Minibinder variants against a bacterial N-acetyltransferase

The target is a bacterial N-acetyltransferase with the sequence: MSTDHPGVEVSTDEAKSRYVATLNGDPVGFAAYERSGDTIVFTHTVVDEELEGQGVGSTLIRHALDDSRLRRLTVVPECEFVVAFIEDHPEYRDLTG

The starting minibinder is: NLSEEEKEKLYEYLMEELMKRAKSLSQILINFMLKVEEFDLDIDRGIIVFAEAMVKERGFSPDTIYRYLQKSFPPPYFKAILEAYEIAKAIQQ

The predicted pose of the binder on its target:
Amino acid sequence: MSTDHPGVEVSTDEAKSRYVATLNGDPVGFAAYERSGDTIVFTHTVVDEELEGQGVGSTLIRHALDDSRLRRLTVVPECEFVVAFIEDHPEYRDLTG
Amino acid sequence: NLSEEEKEKLYEYLMEELMKRAKSLSQILINFMLKVEEFDLDIDRGIIVFAEAMVKERGFSPDTIYRYLQKSFPPPYFKAILEAYEIAKAIQQ
């Protein structure tokens, strides 16, 4: 789970409160969030099941967490992908308070 | 501001348009939910519309849909997922 997918690009759609992962121009996953002040809650994450194990989820969540750190946000990991990612990458544990 | 009737037609339109282009269960779910959220439609209702379409139009089993939705959505959505599962089973009968 620690290997990212180098072909996946992640963008932030701030107007719709989500990070979107694309591969060759096609959406292959997204992570939705709710923001309240300096807290960001990752509410659900959908990743293409046919790409499971290829690093789409890790690429998406790493980007989202790195962005949250840059914005000095406290992360609430409600969704399973974010919980699992932080368990495997303890360097992000400090974001949860 | 869309009426409830207009919202139901929009769910149906979006799903129909996506099924013309998307091939896999995951491609349909990802693109549909992106549209549901773009139009500020109800996510819980979107889950149900997706499950209905996959059983009715694509022939997926209710068990397959249920497992996939549980992987994608966290516990706050489990009530909607269970409702979608019950509707999917009713359609299959």

All structures and binding effects described here are computed predictions rather than laboratory measurements.

The first design is S26Y+Y77H. In the starting binder, S26 on helix 2 hydrogen-bonds to target D48, and loop residue Y77 rests against target H44. Prediction places S26Y+Y77H below the starting sequence, which remains the parent. No reliable bound arrangement emerges. Tyrosine may be too bulky at 26, or histidine a poor replacement at 77, but the effects cannot be separated.

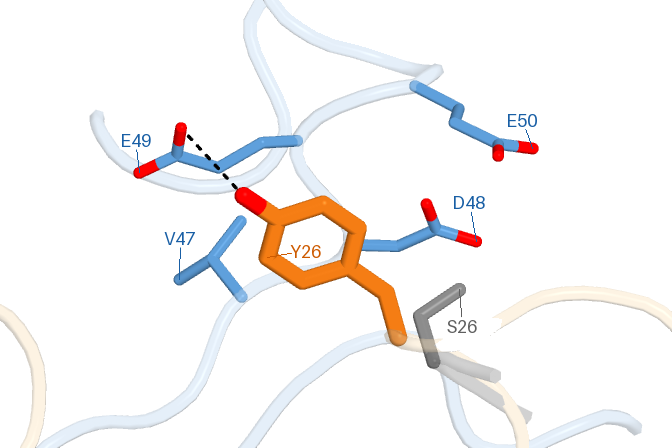
S26Y near target V47, D48, E49 and E50, with the old side chain gray, the new one orange and target residues blue. Throughout, dashed lines are the polar contacts of just the one model drawn; some don't hold up in repeat predictions, and the text doesn't count them.

L34I changes a helix 2 leucine that lies against target R18, P27 and F30 and makes a backbone hydrogen bond with R18. The substitution is predicted to weaken binding. The complex cannot be modelled with confidence, though isoleucine's branch near the backbone may fit this patch less well.

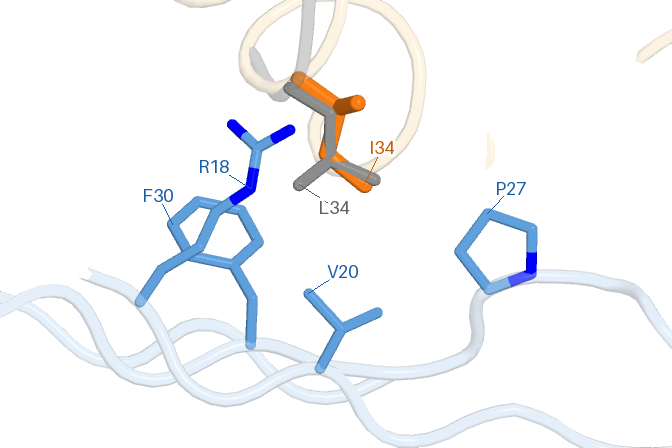
L34I with target R18, V20, P27 and F30.

P74G replaces a loop proline that sits against target T43 and H44. Under P74G, modelled binding is far better, and this design becomes the parent sequence. The glycine forms a backbone-to-backbone hydrogen bond with target T43, while binder S24, E37 and P75 gain packing against target E50, H44 and E78, respectively. Glycine has the amide hydrogen that proline lacks and much more freedom, either of which could help the loop pair with the target strand.

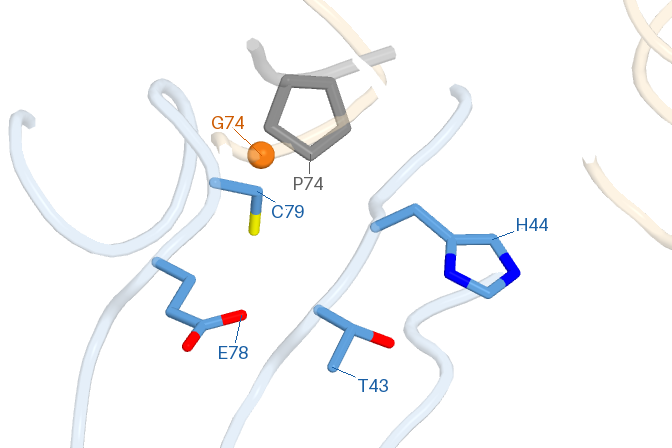
P74G with target T43, H44, E78 and C79.

Y77N exchanges the loop tyrosine touching target H44 for a small amide. Predicted binding after Y77N is greatly reduced. Asparagine makes no lasting contact, the hydrogen bond from binder G74 to target T43 disappears, and binder I30 and E37 lose packing against target G29 and H44. The tyrosine probably helps hold the loop against the strand.

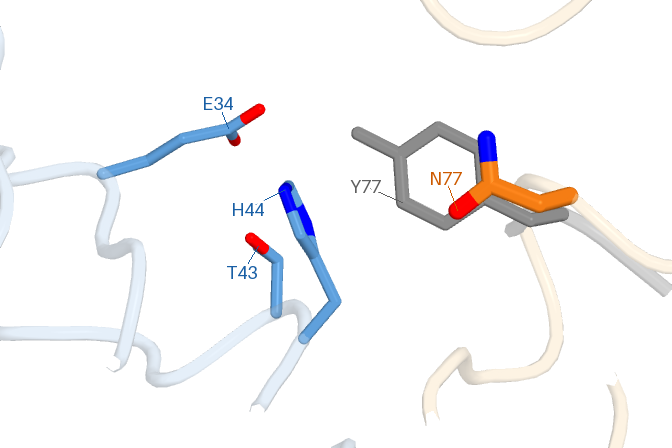
Y77N with target E34, T43 and H44.

In Q27R+Y68L, the original Q27 on helix 2 only grazes target D48, while Y68 on helix 4 contacts target V46 and E49 and hydrogen-bonds to the backbone of target V47. Computed binding strength is higher than for the parent sequence, and both substitutions are carried forward. Binder R27 forms a salt bridge with target D48, whereas L68 has no consistent contact in this model. The charge pair is a plausible cause, although neither substitution is tested alone.

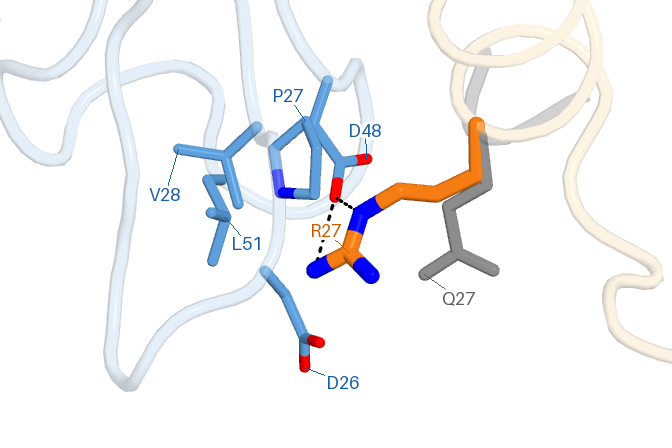
Q27R with target D26, P27, V28, D48 and L51.

E37I replaces a helix 2 glutamate that hydrogen-bonds to target H44. Modelling puts E37I far below the parent sequence. Isoleucine leans on target K16 and R18 instead, and binder L34 picks up target V20. This packing apparently cannot make up for the lost polar bond to the histidine.

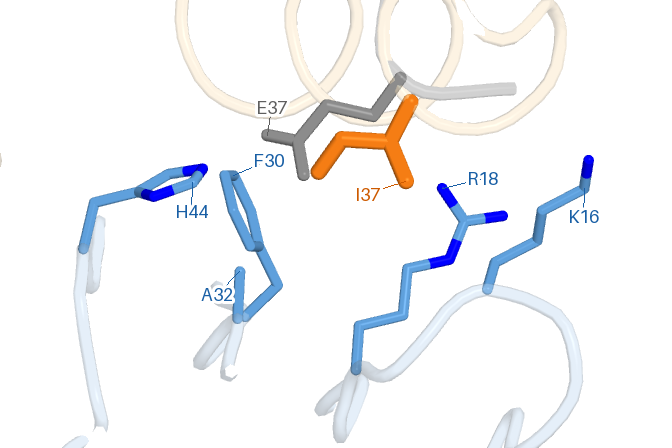
E37I with target K16, R18, F30, A32 and H44.

F73N alters a loop phenylalanine that lies against target H44. It is predicted to weaken binding sharply. Asparagine still touches the histidine, but binder S26 loses its hydrogen bond to target D48, and binder R27 and P76 lose packing against target D48 and E78. The large ring may help seat both the loop and helix 2.

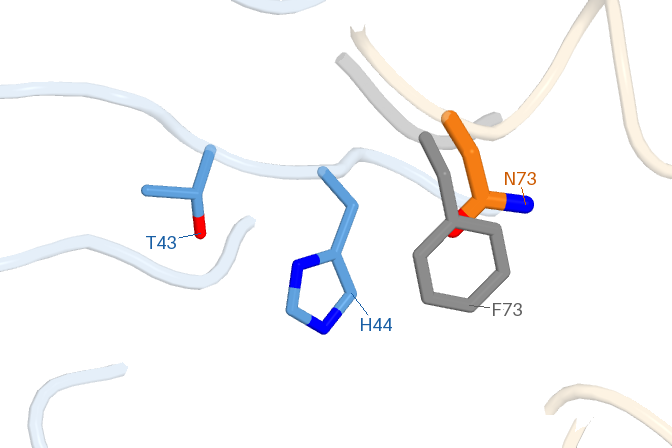
F73N with target T43 and H44.

E12F is on helix 1, where the glutamate has no stable contact with the target. Under E12F, predicted binding is essentially unaffected, and the parent sequence is kept. Binder L68 gains a contact with target E49, but the phenylalanine itself stays clear of the interface, which probably explains the neutral result.

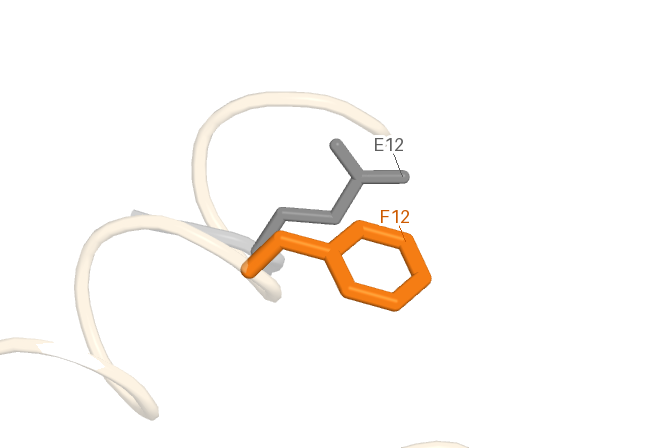
E12F, with no target residue close enough to draw.

S72K changes a helix 4 serine that touches target V46 and makes two hydrogen bonds to the backbone of target T45, one through its own backbone and one through its hydroxyl. Modelled binding after S72K is much reduced. Lysine keeps the backbone pairing and the packing, but the hydroxyl bond is gone, as is the bond from binder S26 to target D48. So close an approach to the strand likely suits a small side chain.

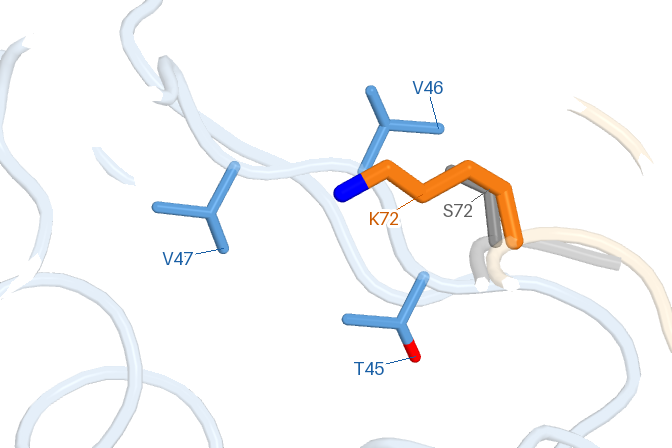
S72K with target T45, V46 and V47.

P76R replaces a loop proline that rests against target E78. Predicted binding strength is higher than for the parent sequence, so P76R is carried forward. Arginine forms salt bridges with target E34 and E78, and both it and binder Y77 now contact target T43. A long, positive side chain appears well matched to these two acidic residues.

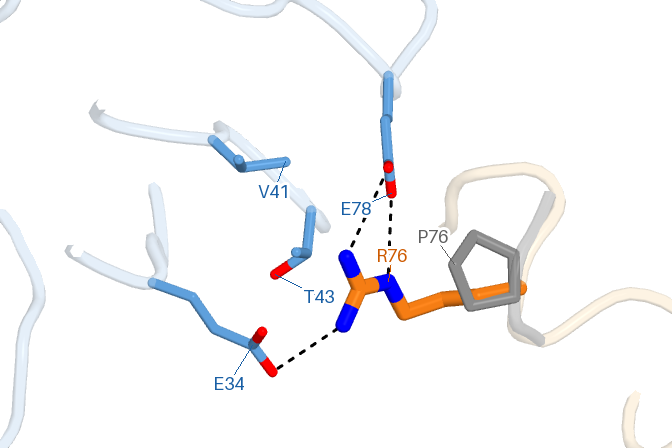
P76R with target E34, V41, T43 and E78.

L82E puts a charge on helix 5 in place of a leucine with no regular target contact. The calculation places L82E about level with the parent sequence, and it is not adopted. Glutamate finds no partner either, presumably because the position is too far from the target.

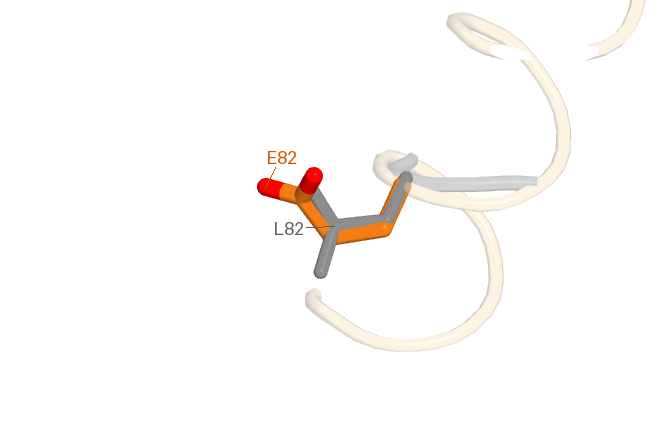
L82E, with no target residue near enough to show.

L34R returns to the helix 2 leucine that covers target R18, P27 and F30. It is expected to weaken binding greatly. Arginine still touches target R18 and P27 but loses F30 and the backbone hydrogen bond. Binder E37 and S72 also lose packing, and the salt bridge from binder D40 to target K16 breaks. A long, charged chain probably cannot reproduce leucine's hydrophobic fit, particularly beside another arginine.

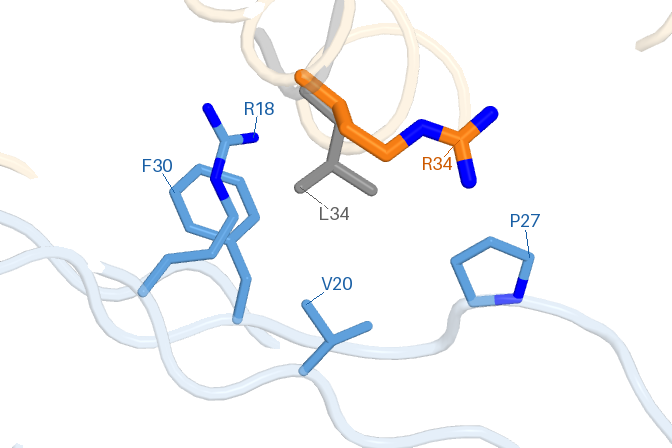
L34R with target R18, V20, P27 and F30.

I43M+S72E changes binder I43 on helix 3, which just brushes target H44, and binder S72, which pairs with the backbone of target T45 and touches V46. Under I43M+S72E, computed binding is far worse. There is no dependable bound structure to inspect. The result fits a preference for a small residue at 72, as with S72K, but I43M may contribute.

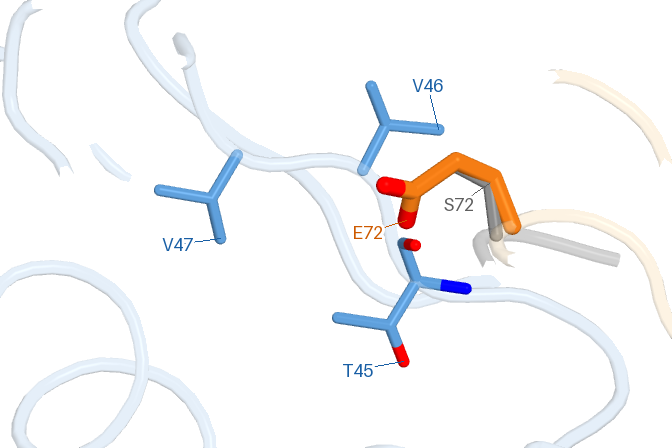
S72E with target T45, V46 and V47.

E38Q neutralizes a helix 2 glutamate that has a backbone hydrogen bond with target K16. Predicted binding after E38Q is about the same, and the parent sequence stays. Glutamine keeps the bond, suggesting that this contact does not need the charge.

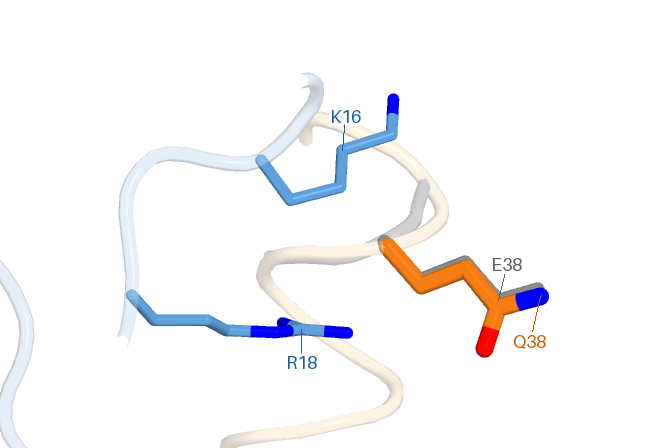
E38Q with target K16 and R18.

L34V shortens the leucine lying across target R18, P27 and F30. Modelled binding strength is far lower than for the parent sequence. Valine retains the backbone bond to target R18 but packs only against F30, and binder E37 loses packing against target H44. Together with L34I and L34R, this suggests that the site needs leucine's reach and shape as well as its hydrophobicity.

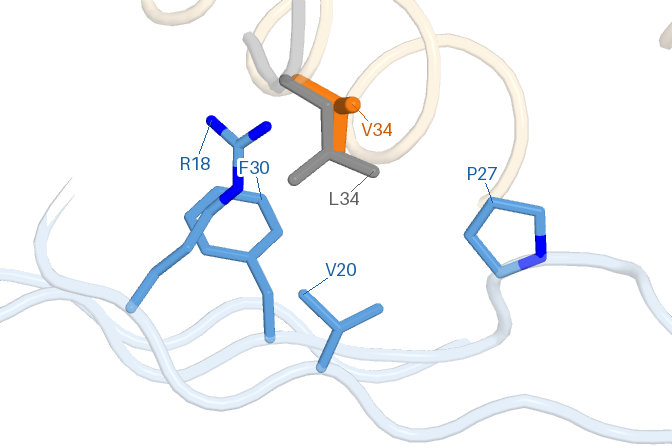
L34V with target R18, V20, P27 and F30.

N1G changes the binder's first residue, which has no persistent target contact. Prediction puts N1G roughly level with the parent sequence, and it is not retained. Glycine is likewise unengaged, as might be expected of a terminus away from the interface.

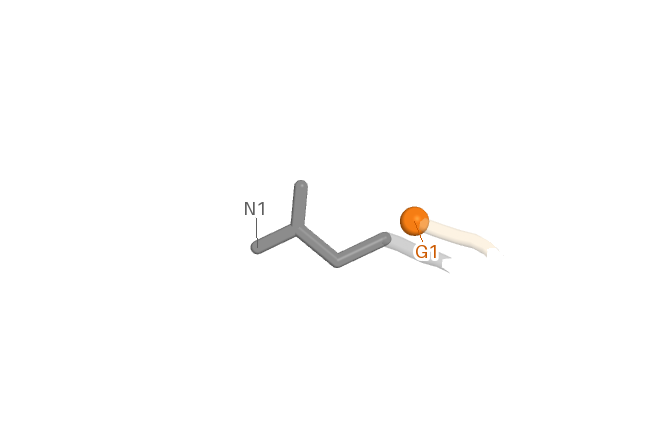
N1G, with no target residue within drawing range.

L68N+F73L alters binder L68 on helix 4, which in the current parent touches target E49, and loop residue F73, which touches target H44. The pair is predicted to weaken binding severely. Binder N68 hardly reaches target E49, and although L73 still meets target H44, binder E37 and Y77 lose packing against target H44 and T43. As with F73N, removing the ring may unsettle the interface, but the share due to L68N is unknown.

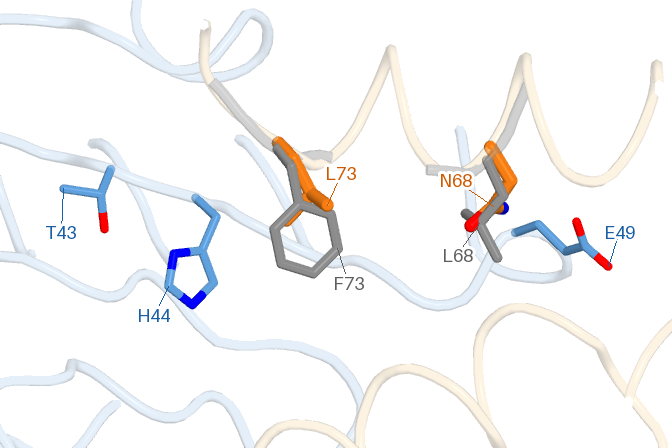
L68N+F73L with target T43, H44 and E49.

The best design overall is Q27R+Y68L+P74G+P76R, which has a confidently modelled interface and is predicted to bind far better than the start. Its sequence is: NLSEEEKEKLYEYLMEELMKRAKSLSRILINFMLKVEEFDLDIDRGIIVFAEAMVKERGFSPDTIYRLLQKSFGPRYFKAILEAYEIAKAIQQ

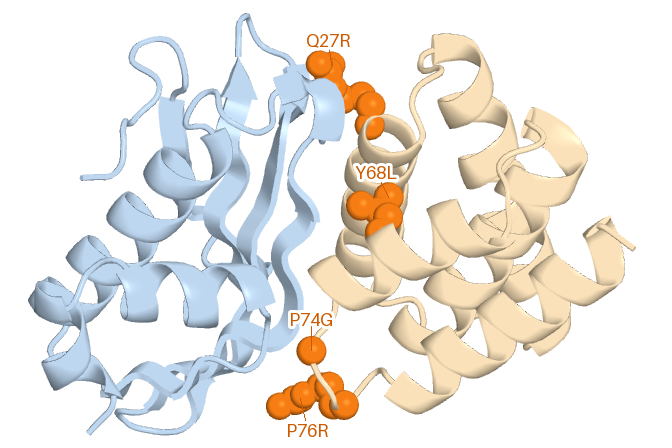
The whole final complex, with the target pale blue, the binder pale orange and side chains that differ from the start as orange spheres.

Against this target, the predictions favor a binder whose backbone pairs with the strand at target T43 and T45, using glycine at binder position 74 and a small serine at 72. Around target H44 they favor a hydrogen-bonding glutamate at binder 37 and the aromatic rings of binder F73 and Y77. On helix 2, leucine at 34 best fits target R18, P27 and F30, alongside hydrophobic contacts from the untested binder L29, I30 and M33. Arginine at binder 76 suits target E34 and E78, and arginine at 27 probably suits target D48, although that gain is seen only together with Y68L.

The predictions argue against proline at binder 74, long charged residues at 72, asparagine at 73 or 77, isoleucine at 37, and isoleucine, valine or arginine at 34. The substitutions tried at binder positions 1, 12, 38 and 82 make little difference to predicted binding.